The surface covered by this minibinder ran along the helices of a PE domain-containing protein from Streptomyces. It was a long, largely hydrophobic strip, bordered by arginines and other polar side chains, and the binder lay against it with two helices of its own.

Target sequence: MANEYAVTQDALTRFSKTAQERADRLREIRAALGAHSPRADAFGKLPEAEQTSQDYLERVDATLENLGFAADQQEQIGEFIEMTARSYQETEEHTGDQIRTIAAQSRGTI

Starting binder sequence: RLTRKEKLKKAIKKFKKELVKKLKDAILDEMTDEVSEFSSEPGGDAATLASALLGNVQLIEKAVAVFAD

This is the structural model for those sequences.
């Protein structure tokens, strides 16, 4: 069994789930930015917004790109954690099977 | 009372502030707590996870900084 001072399988599973949920939240924030940006609604409606909206649109585009990268990376982190948790499980199962096999051979005299 | 242009500018400022707050309060604060949790644990896997999460924090902070400027 893993101890409290090492990354445990249970902690890895919780963190992987949180990371995947956070990737979804990042994508929701990205979608809200794209949907409620003055670029989507206001730029085509108000001609005097040209200079302000040009700078704002560049910031929105950069932020959308960065949020997309962040969401993708967060999802990859969650997948890495899940793979790590599975690797720990497989190692423990292999060692456990070897011990049980030895114990079964001994128990066969009992 | 406000013109259509003034209402638009006010809405843009409010939306920007709300977006930055969501990124900071709902995302970055959670991730910073997680980095701290994993950084306090011994082990190579904890350090790897903390480093990966820090890289993601920096990417999100870059998105926030674009709006803060």

No experiment supports the structures or outcomes described here; all were computed. Each variant was compared with the baseline, the best design up to that point, and every replacement was made in the binder.

When Met31 to Asn, Phe38 to Met and Val66 to Asp were introduced into the starting design, predicted binding weakened greatly. The original side chains had rested against the target's Arg22, its Val7 and Phe15, and its Arg59 and Ala62, respectively. The variant could not be placed reliably, so lost nonpolar contact was only a plausible cause.

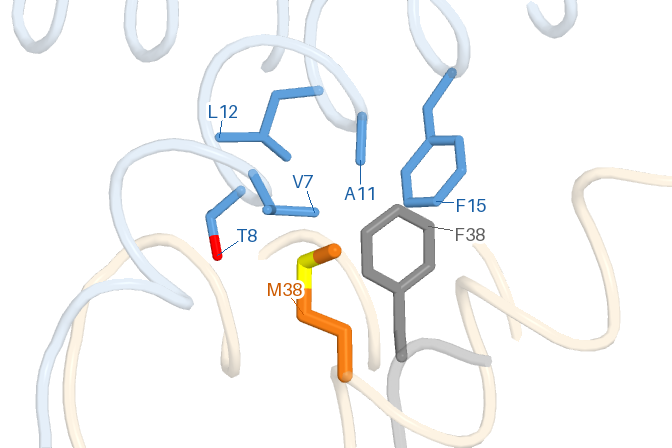
Phe38 to Met near the target's Val7, Leu12 and Phe15, with the old side chain gray, the new one orange and target residues blue. In every panel, a dashed line is a polar contact in that particular model; the text goes by what most predictions agree on, which may be fewer bonds.

What Lys16 to Gln, Leu23 to Met and Phe67 to Val did was reduce predicted binding, leaving no dependable model of the complex. Glutamine removed a positive charge near the target's Arg59, which should have helped. However, Phe67, in the binder's tail, had covered the target's Leu33, Arg59, Val60 and Thr63, and valine was probably too small to substitute.

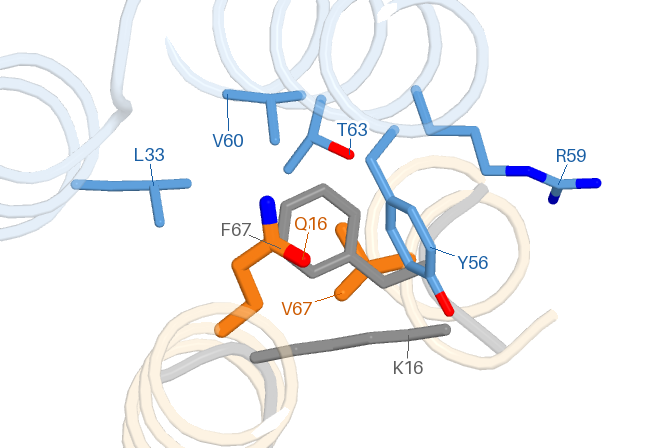
Phe67 to Val and Lys16 to Gln, with the target's Leu33, Tyr56, Arg59 and Val60.

Ala68 to Trp yielded a binder expected to grip the target about as firmly as the baseline, and it was not kept. Both side chains only grazed the target's Arg59. Extra hydrophobic bulk offers little when it has no surface to lie against.

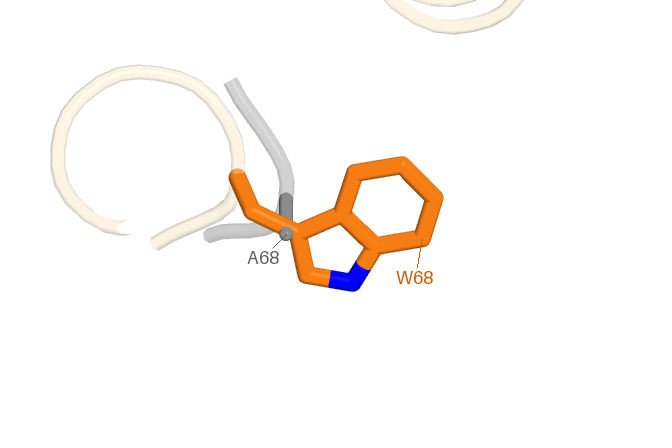
Ala68 to Trp, with no target residue near enough to draw.

With Glu34 to Gln, Phe67 to Thr and Asp69 to Asn, the baseline remained by far the better predicted binder. Glu34 had formed a salt bridge with the target's Arg22, which neutral glutamine cannot do, and the Phe67 ring was gone again. Either loss could have mattered, but the modelled placement was too uncertain to tell.

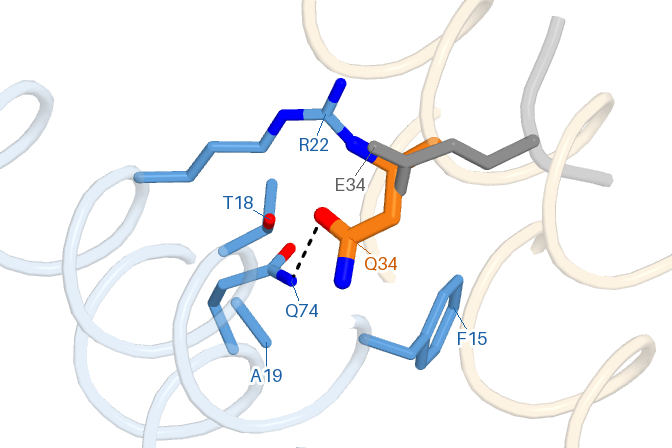
Glu34 to Gln beside the target's Phe15, Thr18 and Arg22.

The variant carrying Phe15 to Asn, Leu49 to Tyr and Asn56 to Val was predicted to preserve affinity and was not adopted. Asn15 exchanged nonpolar contacts for hydrogen bonds to the target's His36 backbone and Tyr56. Tyr49 reached further, touching the target's Leu12 and hydrogen bonding to its Thr84, while Val56 gave up hydrogen bonds to its Ala70 and Gln73. Gains and losses may have cancelled.

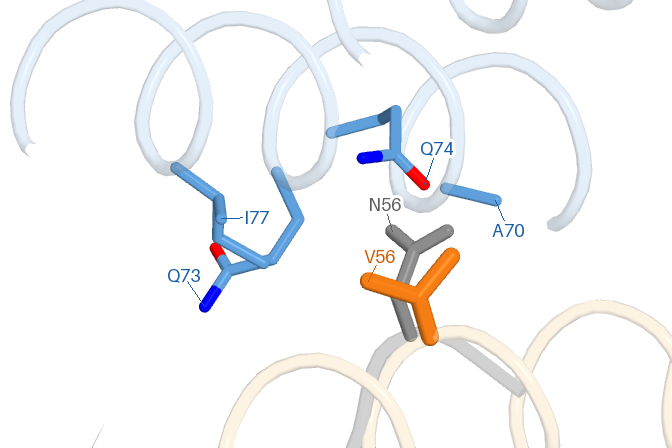
Asn56 to Val among the target's Ala70, Gln73, Gln74 and Ile77.

When Leu8 to Ile, Ile60 to Glu and Asp69 to Asn were introduced, predicted binding fell sharply and no trustworthy arrangement emerged. Leu8 and Asp69 had made little contact, whereas Ile60, on the second helix, had met the target's Leu26. Burying a charge against leucine is costly, making the glutamate the likeliest cause.

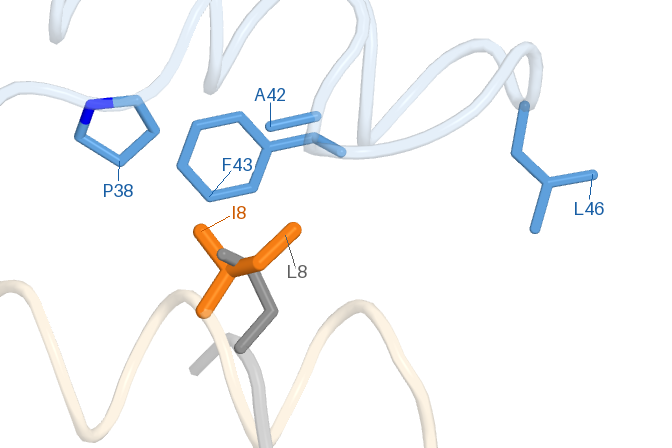
Leu8 to Ile near the target's Pro38, Phe43 and Leu46.

Together, Arg4 to Ser, Ala52 to Lys and Val66 to Pro boosted predicted binding, and this variant became the baseline. Ser4, previously an arginine that hardly reached the target, hydrogen bonded to the backbone of its Phe43. Lys52 kept alanine's contact with the target's Ile77 and extended to its Phe80, a reminder that much of lysine is hydrocarbon. Pro66 retained a backbone hydrogen bond to the target's Arg59 and may have stiffened the tail. Their separate shares were unresolved.

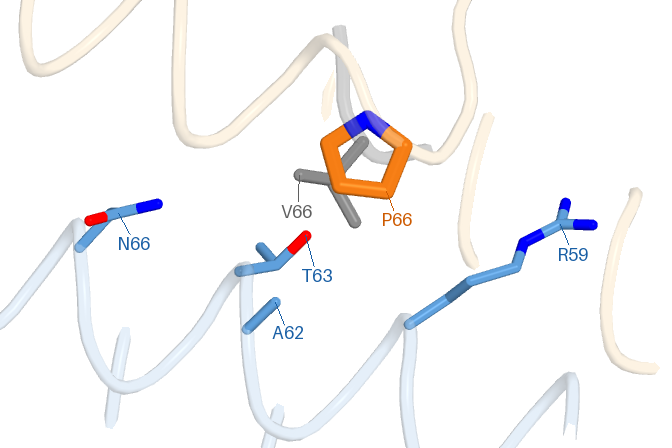
Val66 to Pro beside the target's Arg59, Ala62 and Thr63.

Lys22 to Leu, Gly43 to Thr and Asp45 to Val yielded a binder modelled to grip more firmly, and all three were carried forward. On the first helix, Leu22 touched the target's Leu33 as well as the Ile29 that lysine had reached. Val45 stayed against the target's Thr84 but lost aspartate's hydrogen bond to its Tyr88, and position 43 still made no lasting contact. Having fewer charges beside nonpolar surface may have helped.

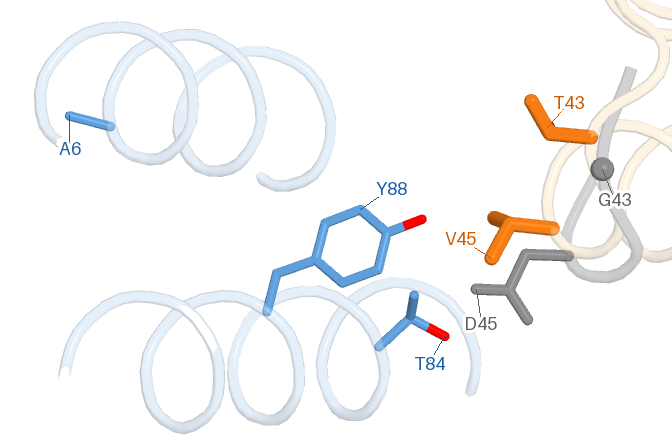
Asp45 to Val and Gly43 to Thr, with the target's Ala6, Thr84 and Tyr88.

With Leu8 to Ile, Ile27 to Val and Leu49 to Met, the baseline stayed ahead in predicted binding. Leu8 had by now settled among the target's Phe43, Thr52 and Tyr56, and isoleucine exchanged the Tyr56 contact for the target's Ala49. The shorter Val27 lost the target's Arg25, while Met49 added its Leu12. Losing the tyrosine contact might have contributed, though it was not tested alone.

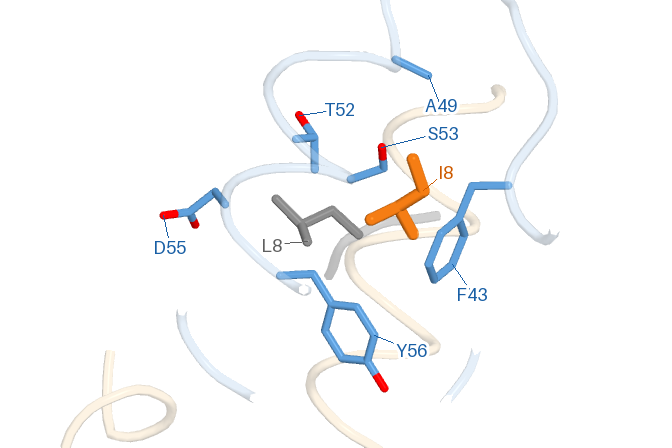
Leu8 to Ile among the target's Phe43, Ala49, Thr52 and Tyr56.

The Ala63 to Trp variant was predicted to lower affinity severely and had no reliable bound position. Ala63 had sat against the target's Asn66 and Leu67, with a backbone hydrogen bond to its Thr63. This was the only replacement, and the natural inference was that the helices approached too closely here to admit tryptophan.

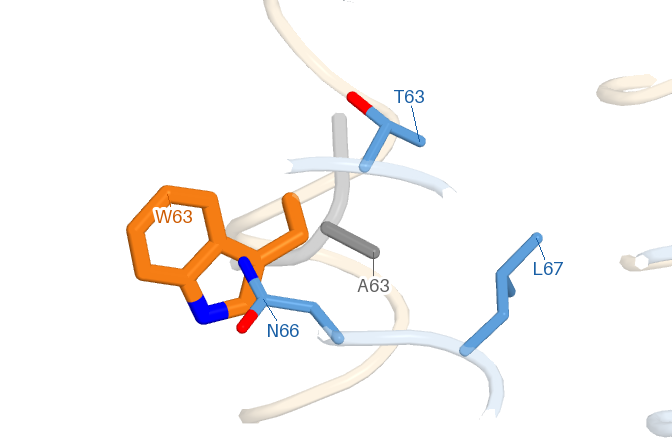
Ala63 to Trp facing the target's Thr63, Asn66 and Leu67.

When Glu34 to Gly, Pro66 to Glu and Phe67 to Arg were introduced, predicted binding dropped steeply, and the binder's position became uncertain. Glycine removed the salt bridge to the target's Arg22 and tends to destabilize helices. Arg67 put a positive charge where a ring had lain against the target's Tyr56, Arg59 and Val60, inviting repulsion from that arginine.

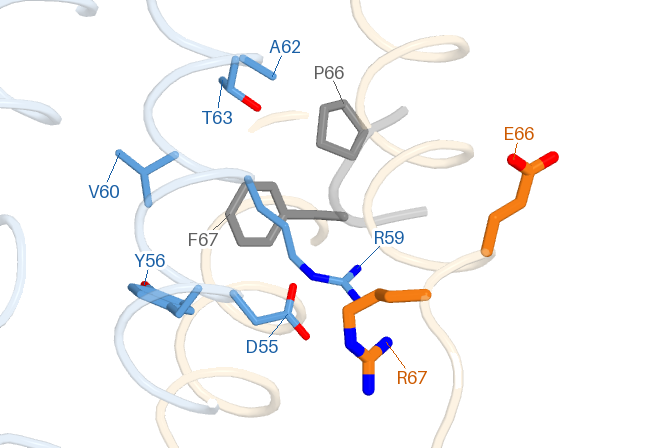
Phe67 to Arg and Pro66 to Glu, overlaid on the earlier design's pose, near the target's Tyr56, Arg59 and Val60.

The effect of Lys7 to His, Glu18 to Ile and Leu19 to Phe was to reduce predicted binding. Phe19 kept leucine's contact with the target's Thr63 and added its Ile29, Leu33 and Leu67, while Ile18 found no steady partner. However, His7 and the binder's Ala11 both lost the target's Phe43. Filling one site may have displaced the helix from another.

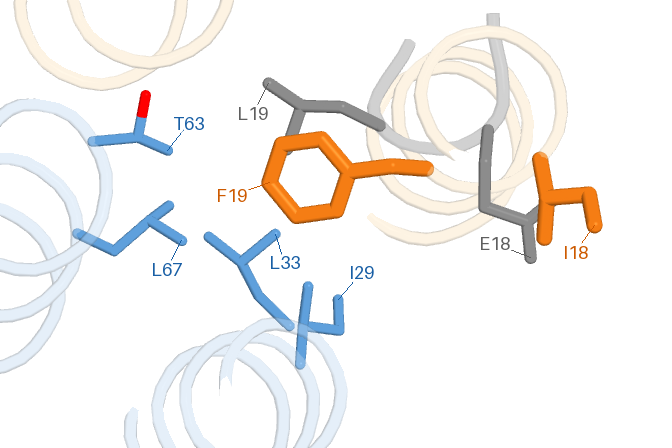
Leu19 to Phe and Glu18 to Ile, with the target's Ile29, Leu33, Thr63 and Leu67.

Leu8 to Ser, Leu23 to Arg and Glu30 to Ser yielded a binder with a much weaker predicted grip. Ser8 left the target's Phe43, Thr52 and Tyr56 behind, Arg23 lost its Leu67, and Ser30 offered its Arg22 a hydrogen bond in place of a salt bridge. The first helix thus gave up both hydrophobic contact and charge pairing, which probably accounted for the decline.

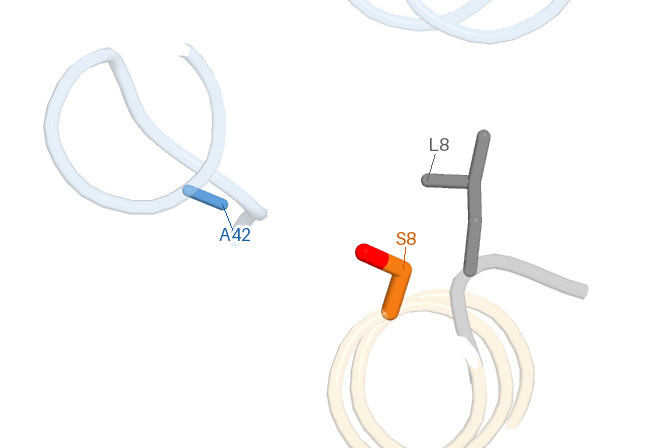
Leu8 to Ser near the target's Ala42, with the old binder overlaid on the new pose.

With Glu30 to Gln, Glu34 to Tyr and Lys52 to Trp, the baseline was predicted to remain much the stronger binder. Gln30 hydrogen bonded to the target's Arg22, Tyr34 turned to its Arg14 and Phe15, and Trp52 touched the same residues as lysine. Both salt bridges to Arg22 were gone, and a new one from the binder's Glu37 to the target's Arg14 apparently could not compensate.

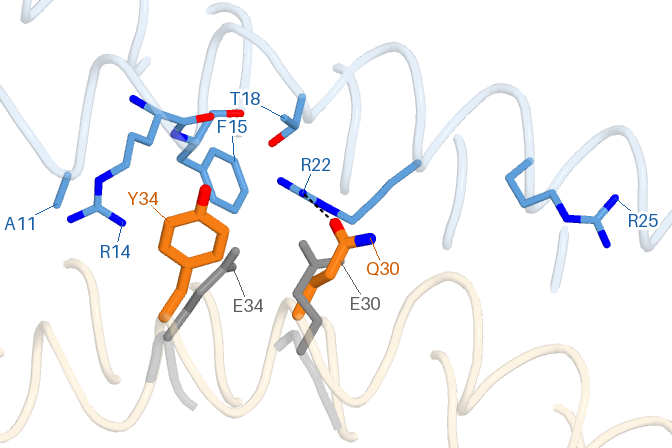
Glu34 to Tyr and Glu30 to Gln, with the target's Arg14, Phe15, Arg22 and Arg25.

The Leu59 to Tyr variant was predicted to lower affinity greatly. Like leucine, tyrosine lay against the target's Phe69, Ala70 and Gln73, so the contacts did not explain the result. A rigid ring may simply have fitted this stretch of the second helix less well.

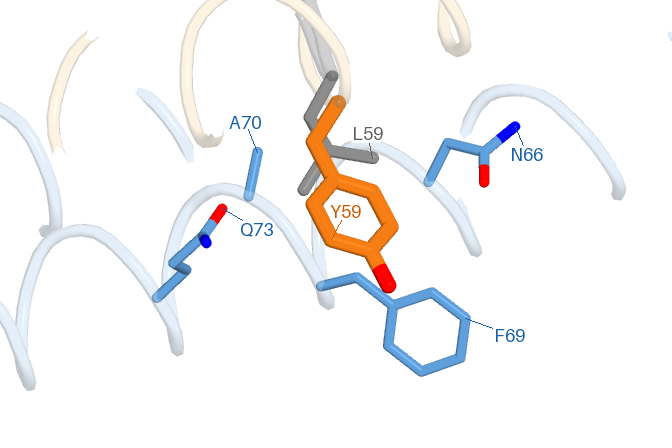
Leu59 to Tyr beside the target's Phe69, Ala70 and Gln73.

When Leu8 to Tyr, Ile27 to Val and Phe67 to Leu were introduced, predicted binding was essentially unchanged, and the baseline stood. Tyr8 lost the target's Phe43 but kept its Thr52 and Tyr56 and hydrogen bonded to its Asp55 and Arg59. Val27 again lost the target's Arg25, and Leu67 stayed against its Arg59, exchanging its Tyr56 and Val60 for Thr63. In this combination, a sizeable nonpolar side chain seemed adequate at position 67.

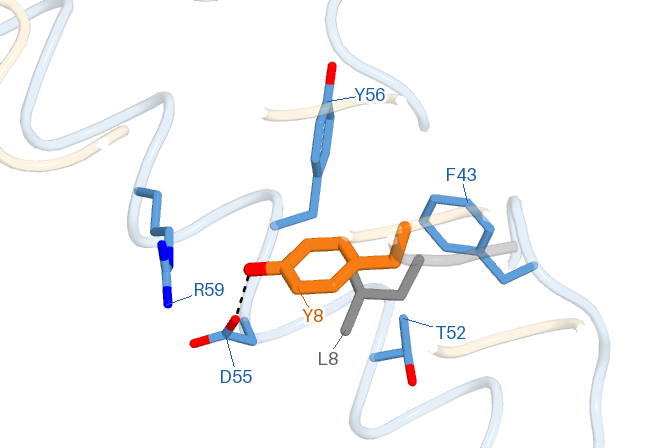
Leu8 to Tyr among the target's Phe43, Thr52, Asp55, Tyr56 and Arg59.

What Leu53 to Tyr did, on its own, was boost predicted binding, making this variant the baseline. Tyrosine kept leucine's contact with the target's Ile77 and added a hydrogen bond to its Arg22. On the first helix, Glu34 gained a hydrogen bond to the target's Thr18 and Glu37 a salt bridge to its Arg14, although some nonpolar contacts elsewhere lapsed. A ring with a polar tip appeared well suited to this boundary between hydrophobic and charged surface.

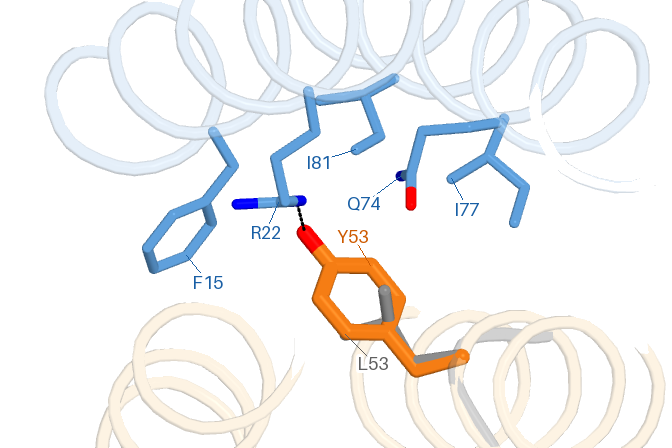
Leu53 to Tyr among the target's Phe15, Arg22, Gln74 and Ile77.

Leu8 to Glu, Ile12 to Leu and Tyr53 to Leu yielded a binder expected to grip far less firmly. Glu8 lost the target's Tyr56 and brought a negative charge close to its Asp55, while Leu53 gave up the hydrogen bond to its Arg22. Leu12 added contact with the target's Tyr56, seemingly too little to offset these changes.

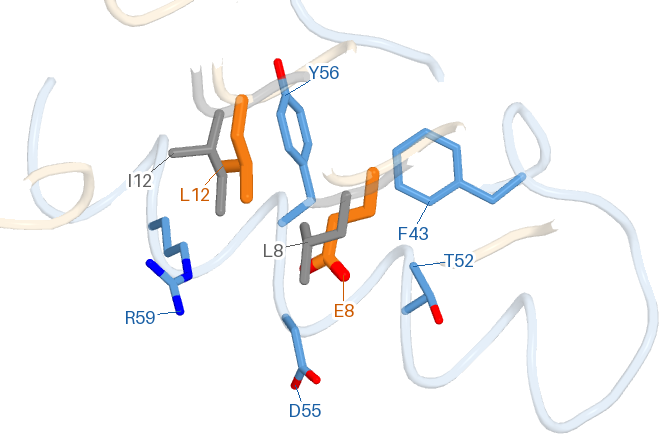
Leu8 to Glu and Ile12 to Leu, with the target's Phe43, Asp55, Tyr56 and Arg59.

With Leu8 to Glu, Lys13 to Arg and Tyr53 to Leu, the baseline was again the better predicted binder, by a clear but smaller margin. Glu8 still approached the target's Asp55, and Leu53 again lacked the bond to its Arg22, suggesting the same causes. Neither residue at position 13 held any contact, so the smaller penalty had no evident explanation.

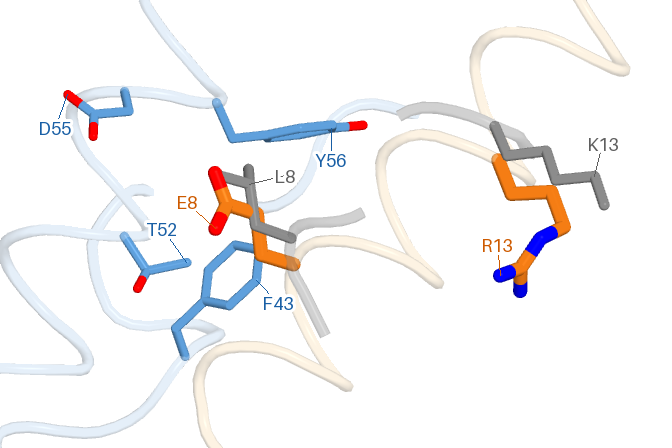
Leu8 to Glu and Lys13 to Arg, with the target's Phe43, Thr52, Asp55 and Tyr56.

The best design overall combined Arg4 to Ser, Lys22 to Leu, Gly43 to Thr, Asp45 to Val, Ala52 to Lys, Leu53 to Tyr and Val66 to Pro. It was predicted to bind far better than the starting design, with a confidently modelled interface.

Final binder sequence: RLTSKEKLKKAIKKFKKELVKLLKDAILDEMTDEVSEFSSEPTGVAATLASKYLGNVQLIEKAVAPFAD

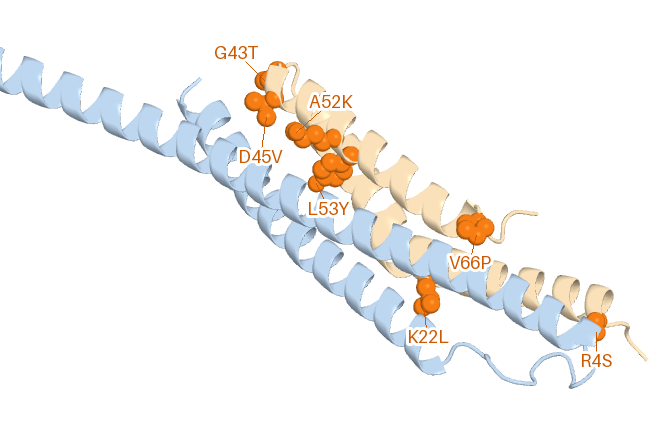
The final complex, with the target pale blue, the binder pale orange and side chains that differ from the start as orange spheres.

For this target, the predictions favored a long hydrophobic face with well-placed polar partners at its edge. On the binder's first helix, that meant leucine or perhaps tyrosine at position 8 near the target's Tyr56, leucines at 22 and 23 against its Ile29 and Leu67, and glutamates at 30 and 34 facing its Arg22. On the second helix, it meant hydrocarbon at 49 and 52 over the target's Phe80, tyrosine at 53 reaching its Arg22, leucine at 59 and a small residue at 63. In the tail, proline at 66 and phenylalanine or perhaps leucine at 67 suited the surface around the target's Arg59.

The predictions disfavored tyrosine at 59 and tryptophan at 63, each tested alone. On the less direct evidence of combined replacements, they also argued against removing the acids facing the target's Arg22, placing an acid near its Asp55, putting charges at binder positions 23 or 60, and using small or charged side chains at 67.